Target, NAD(P)H dehydrogenase (quinone) from Phaseoleae: MAVKIYIVYYSMYGHIEKLAKKVQEGVNSVEGAEATLWQVPETLPSEELAKLRALPKSIVPIIHPNQLPEADSFIFGFPTRFGMMAAQFKAFLDSTEELCKTQRLAGKSAGIITSTSSQGGGQETTVLTAITPLAHHGMIFVPFGIRFAYSNEFGNVKEVKGGSPYGAGTYAEREGPTSIESMHAFDHGYYFANITKQLKEATA
Binder, the starting nanobody (VHH): EVQLQASGGGLVQAGGSLRLSCAASRSISSMDRMGWYRQAPGKQRELVASIARKDYTDYPDSVKGRFAISRDNAENTVYLQMNSLKPEDTAVYYCNTIRNFYEEFWGQGTQVTVSS

The two are predicted to dock like this:
Amino acid sequence: MAVKIYIVYYSMYGHIEKLAKKVQEGVNSVEGAEATLWQVPETLPSEELAKLRALPKSIVPIIHPNQLPEADSFIFGFPTRFGMMAAQFKAFLDSTEELCKTQRLAGKSAGIITSTSSQGGGQETTVLTAITPLAHHGMIFVPFGIRFAYSNEFGNVKEVKGGSPYGAGTYAEREGPTSIESMHAFDHGYYFANITKQLKEATA
Amino acid sequence: EVQLQASGGGLVQAGGSLRLSCAASRSISSMDRMGWYRQAPGKQRELVASIARKDYTDYPDSVKGRFAISRDNAENTVYLQMNSLKPEDTAVYYCNTIRNFYEEFWGQGTQVTVSS
């Protein structure tokens, strides 16, 4: 059977959603792996969303915490707020208390993708602070590493790029991920899917 | 070790076409990604086209619709078809491949010069 990867994200302006779709392509390019996209619930009332000019939620289904044990592994995605994950994603993680008490997610792997609105805007600290709830669930954080970023040393180093060794990322000031950011997200998904397969095969 | 040989560069008038080839010494069917990059004098090397497993492709906006990457696994060759060339496309073009996520191999460049 194919390994099941849930990509679970919050996206207010579509940037994380576009990045998550590229990660999904990367996972799905791996034989014996498949990725499903999920959104987490919104926490803000509609009048606040209107003031923020948030986009309507897409047709991607809303996940319930009880669905998390169905997956072999996860990629979590969220915008950066003050160097941490968006509150909507934290609220979803708070709703996983029963899973944490029973350790239903222990041993499963997780990767992280982020967006930020500025250079130096906390894309690395956002991942590092998001590892804390993974640790409480007994999950394994899977980084992307520096290989892809290093392998693009001939690329345009003066171009502002999202992403870090912790995972794929995008800058939210654009219409969508750049070609480099999209390639990084695809490769992150591909790498993550292969790691998931290796971990699952090792426990078989 | 994967050796890559890029060829097909040359002088062409604006609006013209060229097809670049990148021949690999190993099977390309096992590569995670193959790409074309270019570097103009005084500029950083930049992505031009990329092809990943199951033929997922990526292009920057500057060449989208004009350039097409493809591969022929039987010939162990990746191609870059360049149409509607502009003087701004003048650069040395390089191909690369990535194996096992992190084994990166680069070819020698081929010069493309587009005259006005």
């Amino acid at each position: 059977m194919a390994v099941k990867i849930y990509i679970v994200y919050y996206s207010m302006y579509g940037h994380i959603e576009k990045l998550a779709k590229k990660v999904q392509e990367g996972v799905n390019s791996v034989e014996g792996a498949e990725a499903t996209l999920w959104q987490v619930p919104e926490t803000l009332p509609s009048e606040e969303l209107a003031k923020l000019r948030a986009l309507p939620k897409s047709i991607v289904p809303i996940i319930h915490p009880n669905q998390l044990p169905e997956a072999d592994s996860f990629i979590f995605g969220f915008p950066t707020r003050f160097g941490m994950m968006a509150a909507q994603f934290k609220a979803f993680l708070d709703s996983t208390e029963e899973l944490c008490k029973t350790q239903r997610l222990a041993g499963k792997s997780a990767g992280i993708i982020t967006s930020t609105s500025s250079q130096g805007g906390g894309q690395e600290t956002t991942v590092l602070t998001a590892i804390t709830p993974l640790a409480h669930h007994g999950m394994i954080f899977v980084p992307f590493g520096i290989r892809f970023a290093y392998s693009n040393e001939f690329g345009n180093v003066k171009e502002v790029k999202g992403g870090s060794p912790y995972g794929a990322g995008t800058y939210a000031e654009r219409e969508g991920p750049t070609s480099i950011e999209s390639m990084h997200a695809f490769d992150h998904g591909y790498y993550f899917a292969n790691i998931t397969k290796q971990l699952k095969e090792a426990t078989a | 070790e994967v050796q890559l040989q890029a060829s097909g560069g040359g002088l062409v008038q604006a609006g013209g076409s060229l097809r670049l080839s990148c021949a690999a010494s190993r099977s390309i069917s096992s590569m995670d990604r193959m790409g074309w990059y270019r570097q103009a004098p005084g500029k950083q090397r930049e992505l031009v086209a990329s092809i990943a497993r199951k033929d997922y492709t990526d292009y920057p906006d500057s060449v989208k619709g004009r350039f097409a990457i493809s591969r022929d696994n039987a010939e162990n060759t990746v191609y870059l078809q360049m149409n509607s060339l502009k003087p701004e496309d003048t650069a040395v073009y390089y191909c690369n491949t990535i194996r096992n996520f992190y084994e990166e191999f680069w070819g020698q460049g081929t010069q493309v010069t587009v005259s006005s």

The target is an enzyme that uses NAD(P)H to reduce quinones, and the sequence shown may be one domain of it. Residues of both proteins are numbered sequentially along the chains as shown, not by an antibody scheme. Every structure and every outcome below is computed by a structure prediction model; none is a laboratory measurement.

The modelled site on the target combines helical residues (E25, N28, S29, M183, F186, D187, Y190, Y191) with loop residues such as R147 and N156. It offers greasy and aromatic surface, an acidic group at D187 and basic groups at K22 and R147. In the starting binder, CDR1 supplies D32, which hydrogen-bonds to target Y190, and R33, which forms a salt bridge with target D187 and lies against M183. In CDR2, S50 touches M183, A52 touches F186, R53 hydrogen-bonds to Y190, K54 reaches the backbone of N28, Y56 covers E25, S29 and F186, and D58 pairs with K22 while touching M183. In CDR3, F101 sits among Y190, Y191 and N194, and Y102 rests on R147. Framework residues Q44, R45, L47 and W106 add contacts at the edge.

The first mutant, S50M/A52V/Y102F, is predicted to weaken binding, and the parent sequence stays as it is. In the parent, binder S50 touches target M183, A52 touches F186 and Y102 lies on R147. The model places none of the three new side chains with confidence. Both CDR2 mutations enlarge small residues, so crowding is a possible cause, but the three mutations are not separated here.

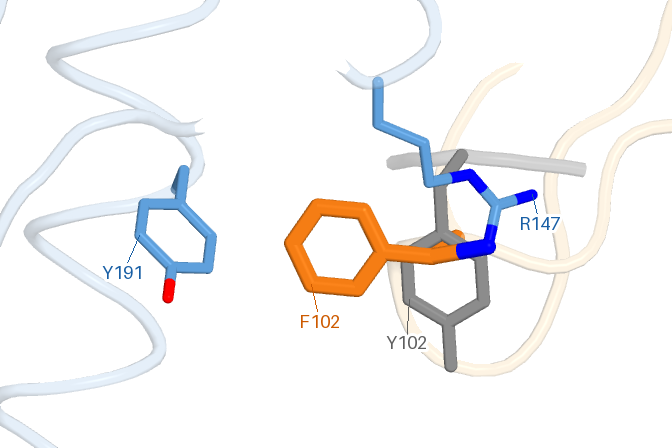
The binder mutation Y102F near target residues R147 and Y191, with the old side chain gray, the new one orange and the target's residues blue. Each close-up shows one of several predicted models, with close polar atoms joined by dashes; the description keeps to bonds found in a majority of the models.

The mutant D32M is predicted to strengthen binding and becomes the parent sequence. Binder D32 hydrogen-bonds to target Y190; M32 gives up that bond, still touches Y190 and now also reaches D187. The hydrogen bond from binder R53 to Y190 disappears as well. Since two polar contacts are lost, the gain probably comes from methionine's larger nonpolar surface against the tyrosine ring.

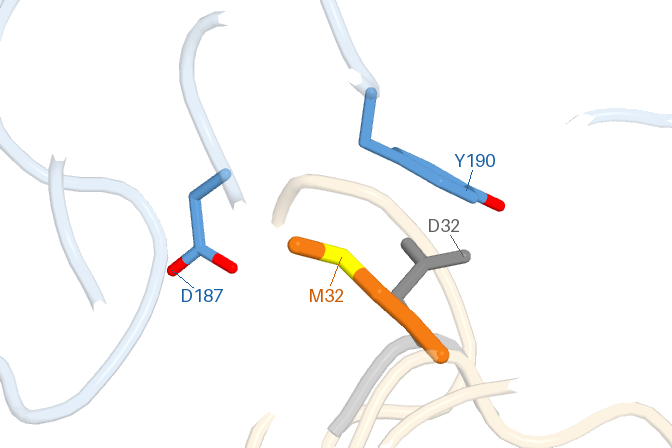
The binder mutation D32M near target residues D187 and Y190.

The mutant K54S/D58L/E104D is predicted to weaken binding strongly, so the parent sequence is kept. Binder K54 bonds to the backbone of target N28 and touches S29, D58 pairs with K22 and touches M183, and E104 only grazes the loop from A149 to S151. The new side chains have no reliable modelled position. Serine is much shorter than lysine and may not reach N28, though the share of each mutation in the loss is unknown.

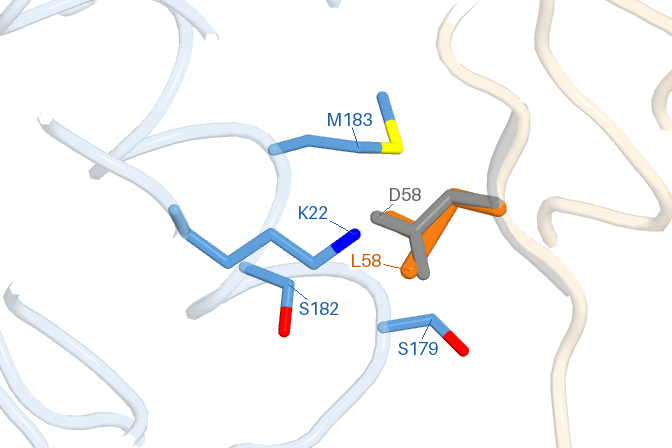
The binder mutation D58L laid onto the earlier design's pose, near target residues K22, S179, S182 and M183.

The mutant M32Q/S50G/Y56F is predicted to weaken binding, and the parent sequence does not change. Binder M32 touches target D187 and Y190, S50 touches M183, and Y56 spans E25, S29 and F186. The replacements are not placed confidently. Glycine has no side chain to offer M183, which may contribute, but the three mutations cannot be told apart.

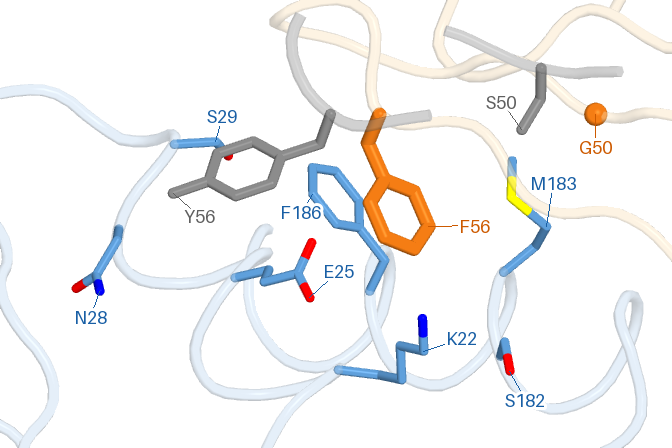
The binder mutations Y56F and S50G near target residues K22, E25, N28, S29, S182, M183 and F186.

The mutant R33K/D58Q/F101Y/E104Q is predicted to weaken binding strongly and is not carried forward. In the parent sequence, binder R33 forms the salt bridge with target D187 and touches Y150 and M183; D58 pairs with K22, F101 lies against Y190 and Y191, and E104 makes marginal contact with the A149 to S151 loop. None of the new side chains has a dependable position. Glutamine at 58 is uncharged and cannot keep the salt bridge with K22, but with four mutations together the contacts do not show which one matters.

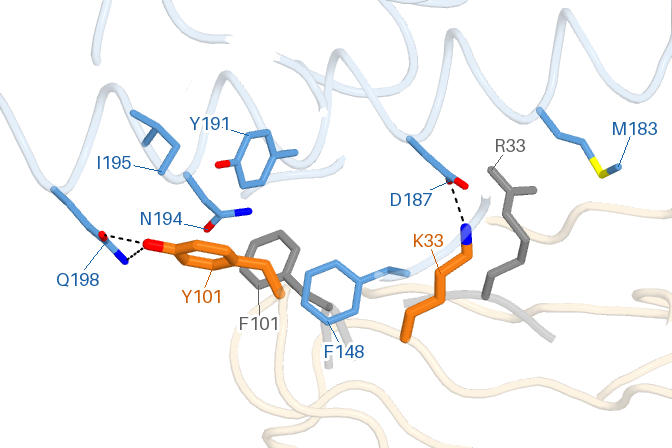
The binder mutations F101Y and R33K near target residues F148, M183, D187, Y191, N194, I195 and Q198.

The mutant R33K, tested alone on the same parent sequence, is also predicted to weaken binding strongly, and the parent is retained. This one mutation is therefore enough to cause a large predicted loss, whatever the other three contribute to the previous mutant. Lysine keeps the positive charge that faces target D187, so charge alone does not secure this position in this background. The model does not place K33 confidently, and the contacts offer no fuller explanation.

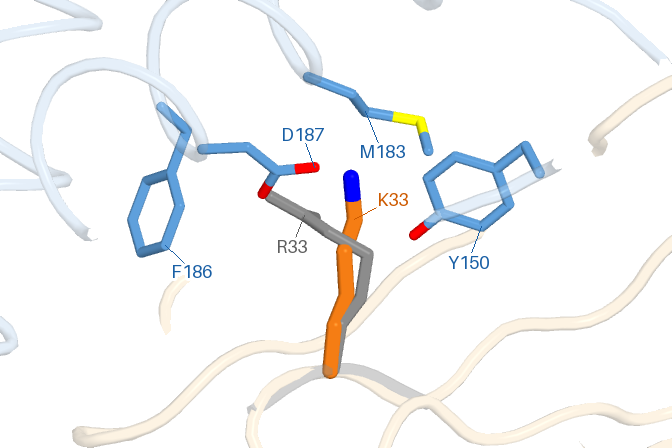
The binder mutation R33K laid onto the earlier design's pose, near target residues Y150, M183, F186 and D187.

The mutant S50V/R53P/D58F is predicted to strengthen binding and becomes the parent sequence. Binder V50 still touches target M183, and P53 still touches Y190. The clearest change is at 58: the aspartate's salt bridge with K22 is gone, and F58 instead covers S182, M183 and F186. Nonpolar, aromatic surface probably suits this patch better than the charge pair did, although the three mutations are tested only together.

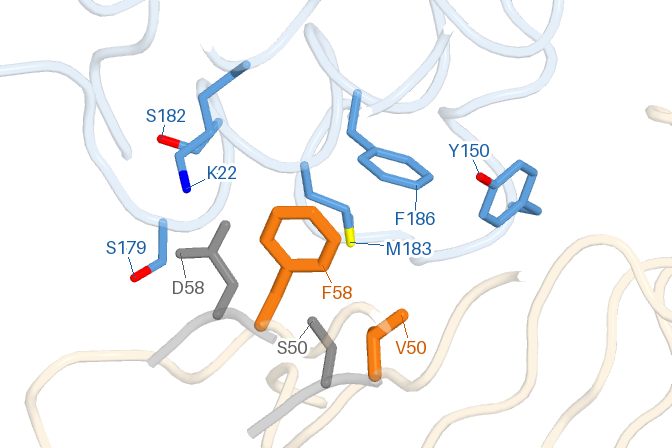
The binder mutations D58F and S50V near target residues K22, Y150, S179, S182, M183 and F186.

The mutant M32R/P53I/F58I/E104L is predicted to weaken binding strongly, leaving the parent sequence in place. Before the change, binder M32 touches target D187 and Y190, P53 touches Y190, F58 covers S182, M183 and F186, and E104 brushes S151. Afterwards the model commits to no position for any of the four. Isoleucine is nonpolar like phenylalanine but has no aromatic ring, so lost coverage at 58 is one plausible factor among several.

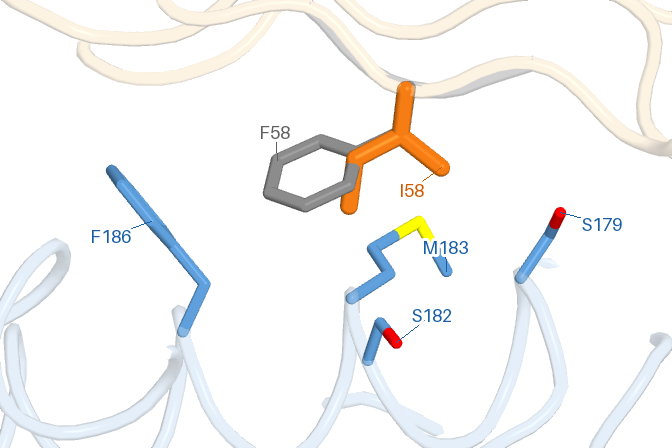
The binder mutation F58I laid onto the earlier design's pose, near target residues S179, S182, M183 and F186.

The mutant R33T is predicted to weaken binding strongly, and the parent sequence stands. Binder R33 touches target M183 and forms the salt bridge with D187. Threonine is short and uncharged, so it cannot form that salt bridge, which probably explains much of the loss. Its own position is not modelled with confidence.

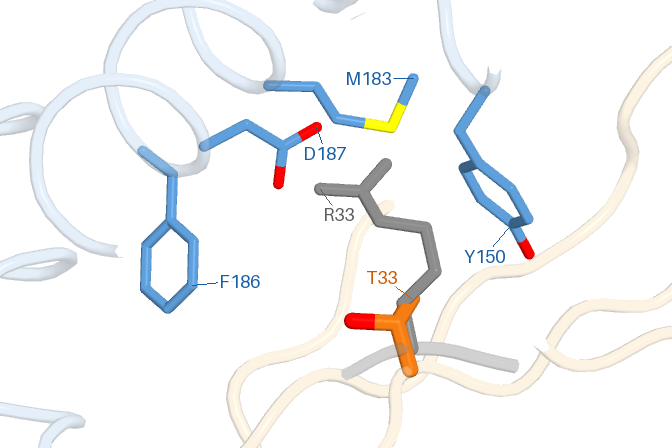
The binder mutation R33T near target residues Y150, M183, F186 and D187.

The mutant Y102F is predicted to leave binding about unchanged, so the parent sequence remains. Binder Y102 has only slight contact with target R147, and F102 rests on the same residue somewhat more fully. The mutation removes a hydroxyl and keeps the aromatic ring, which is consistent with so small an effect.

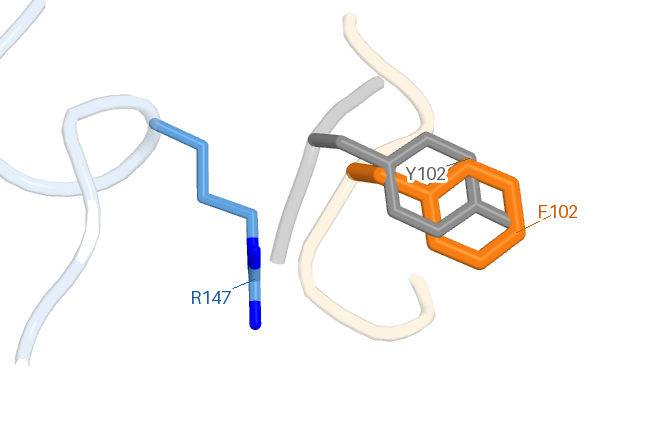
The binder mutation Y102F near target residue R147.

The mutant Y56S/F58Y/Y59K is predicted to weaken binding, and the parent sequence is unchanged. Binder Y56 touches target E25, S29 and F186, whereas S56 keeps only F186. Y58 holds the same three neighbors as F58. At 59, the backbone hydrogen bond to S179 gives way to a faint contact, while P53 gains a contact with F186. The small serine probably leaves part of the site uncovered, though the change at 59 may matter too.

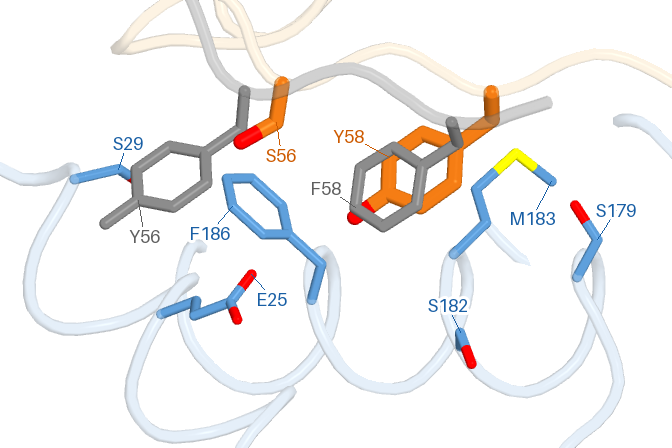
The binder mutations F58Y and Y56S near target residues E25, S29, S179, S182, M183 and F186.

The mutant K54S/Y56R/I98L/F101Y is predicted to weaken binding strongly and is set aside. In the parent sequence, binder K54 bonds to the backbone of target N28, Y56 covers E25, S29 and F186, and F101 lies among R147, Y190, Y191 and N194; I98 has no steady contact with the target. The new side chains are all placed without confidence. Arginine lacks the aromatic ring that Y56 lays on this patch, a possible reason for part of the loss, but the mutations are not isolated.

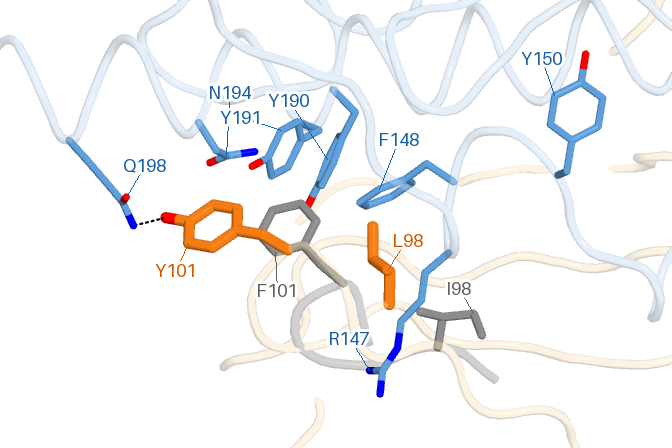
The binder mutations F101Y and I98L near target residues R147, F148, Y150, Y190, Y191, N194 and Q198.

The mutant M32D/R33K/R99V/Y102F is predicted to strengthen binding and becomes the parent sequence. D32, the starting residue, returns, hydrogen-bonds to target Y190 and also touches F148. K33 keeps a salt bridge with D187 and adds a hydrogen bond to the backbone of F148. F102 rests on R147, I98 now touches F148, and position 99 has no steady contact before or after. The added polar contacts at 32 and 33 probably help. R33K was strongly unfavorable alone in an earlier background, so its effect appears to depend on its surroundings, but no mutant shows which partner or earlier change makes the difference.

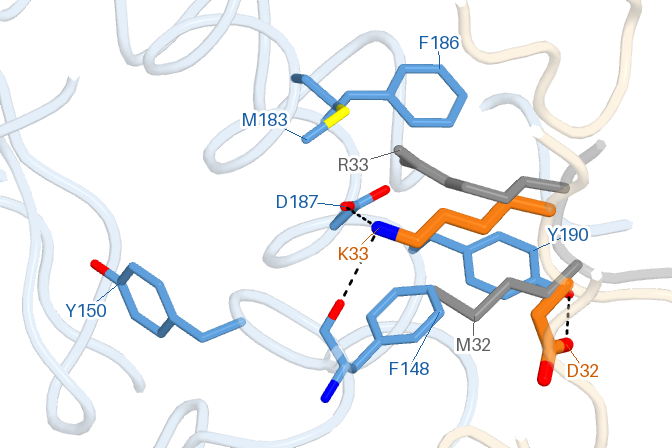
The binder mutations R33K and M32D near target residues F148, Y150, M183, F186, D187 and Y190.

The mutant A52Y is predicted to weaken binding, and the parent sequence is kept. Binder Y52 still touches target F186 and gains contact and a hydrogen bond with D187. Elsewhere, binder D61 hydrogen-bonds to S179 and E104 pairs with R147. The contacts therefore improve on paper and do not explain the loss; the bulk of tyrosine in place of alanine may carry a cost they do not reveal.

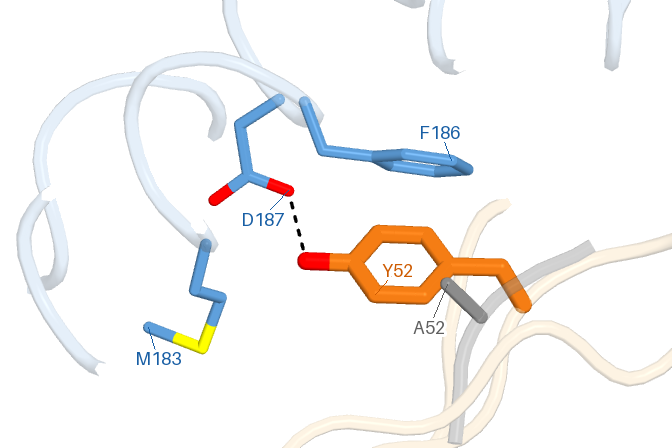
The binder mutation A52Y near target residues M183, F186 and D187.

The mutant D32F/K33N/I98R/F101W is predicted to weaken binding strongly, and the parent sequence holds. Binder F32 loses the hydrogen bond to target Y190. N33 keeps a hydrogen bond to D187 but loses the salt bridge and the contacts with F148. R98 gains a salt bridge with D187, while W101 touches only Y191 where F101 also reached F148, Y190 and N194. The new charge pair at 98 apparently does not make up for these combined losses.

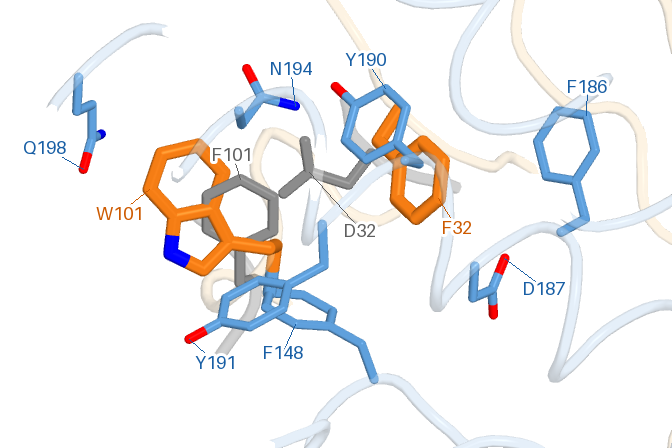
The binder mutations F101W and D32F near target residues F148, F186, D187, Y190, Y191, N194 and Q198.

The mutant D32L/K33F/Y56E/F58V is predicted to weaken binding strongly, and the parent sequence again stays. It replaces the binder's D32 bond to target Y190, its K33 salt bridge with D187, and the aromatic cover that Y56 and F58 give to E25, S29, S182, M183 and F186. No replacement is positioned reliably. Phenylalanine at 33 has no charge to offer D187, which probably contributes, though the four mutations cannot be ranked.

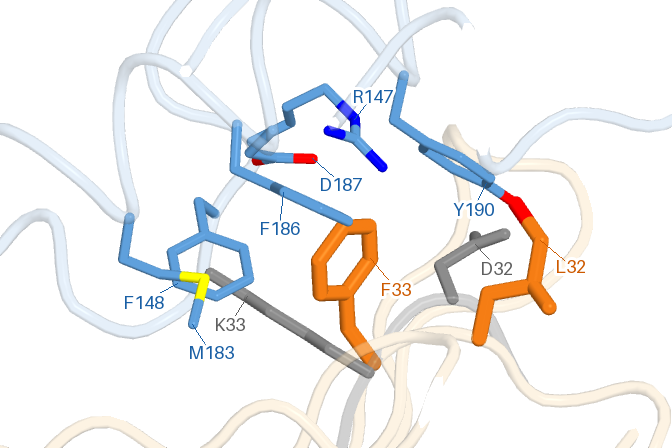
The binder mutations K33F and D32L near target residues R147, F148, M183, F186, D187 and Y190.

The best design overall is therefore the M32D/R33K/R99V/Y102F mutant. Relative to the starting binder it carries R33K, S50V, R53P, D58F, R99V and Y102F, with D32 restored. Its binding is predicted to be far stronger than the start's, and its modelled interface is moderately confident.

Final binder: EVQLQASGGGLVQAGGSLRLSCAASRSISSMDKMGWYRQAPGKQRELVAVIAPKDYTFYPDSVKGRFAISRDNAENTVYLQMNSLKPEDTAVYYCNTIVNFFEEFWGQGTQVTVSS

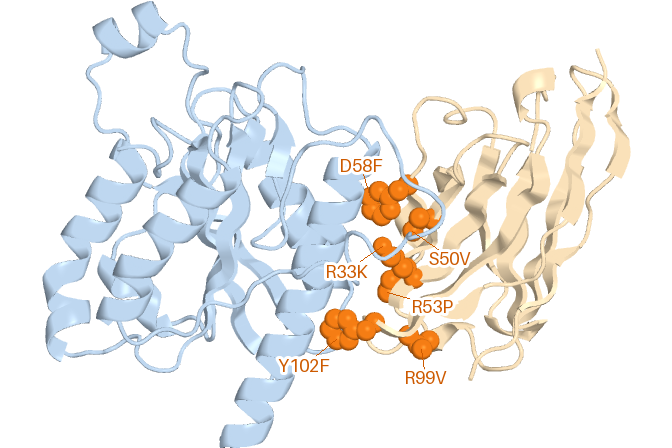
The whole final complex, with the target pale blue, the binder pale orange and the side chains that differ from the start shown as orange spheres.

For this target, the predictions favor a positive side chain at binder position 33, facing target D187. Threonine alone is strongly unfavorable, and asparagine and phenylalanine appear only in strongly weakened combinations. Arginine and lysine are not interchangeable, however: lysine fails alone beside M32 but belongs to the best design beside D32. Position 32 likewise depends on context, with methionine favored over aspartate early on and aspartate present in the final combination.

In CDR2, the predictions favor a modest nonpolar residue at 50, against M183, and a small one at 52, against F186. An aromatic residue suits 58, where phenylalanine covers S182, M183 and F186, while leucine, isoleucine, valine and glutamine all occur in strongly weakened mutants. Tyrosine at 56 is best kept, as is K54 near N28 and S29; their replacements appear only in weakened combinations. Proline at 53 is compatible with strong predicted binding, but its own effect is untested.

In CDR3, phenylalanine at 101 remains the safest choice among the aromatic residues of the target, since tyrosine and tryptophan appear only in losing combinations. At 102 either tyrosine or phenylalanine seems acceptable against R147. The predictions advise against removing the charge at 33, enlarging 52 or stripping aromatic surface from 56 and 58. They also caution against judging a mutation by its contact list alone: A52Y gains contacts and still loses predicted strength.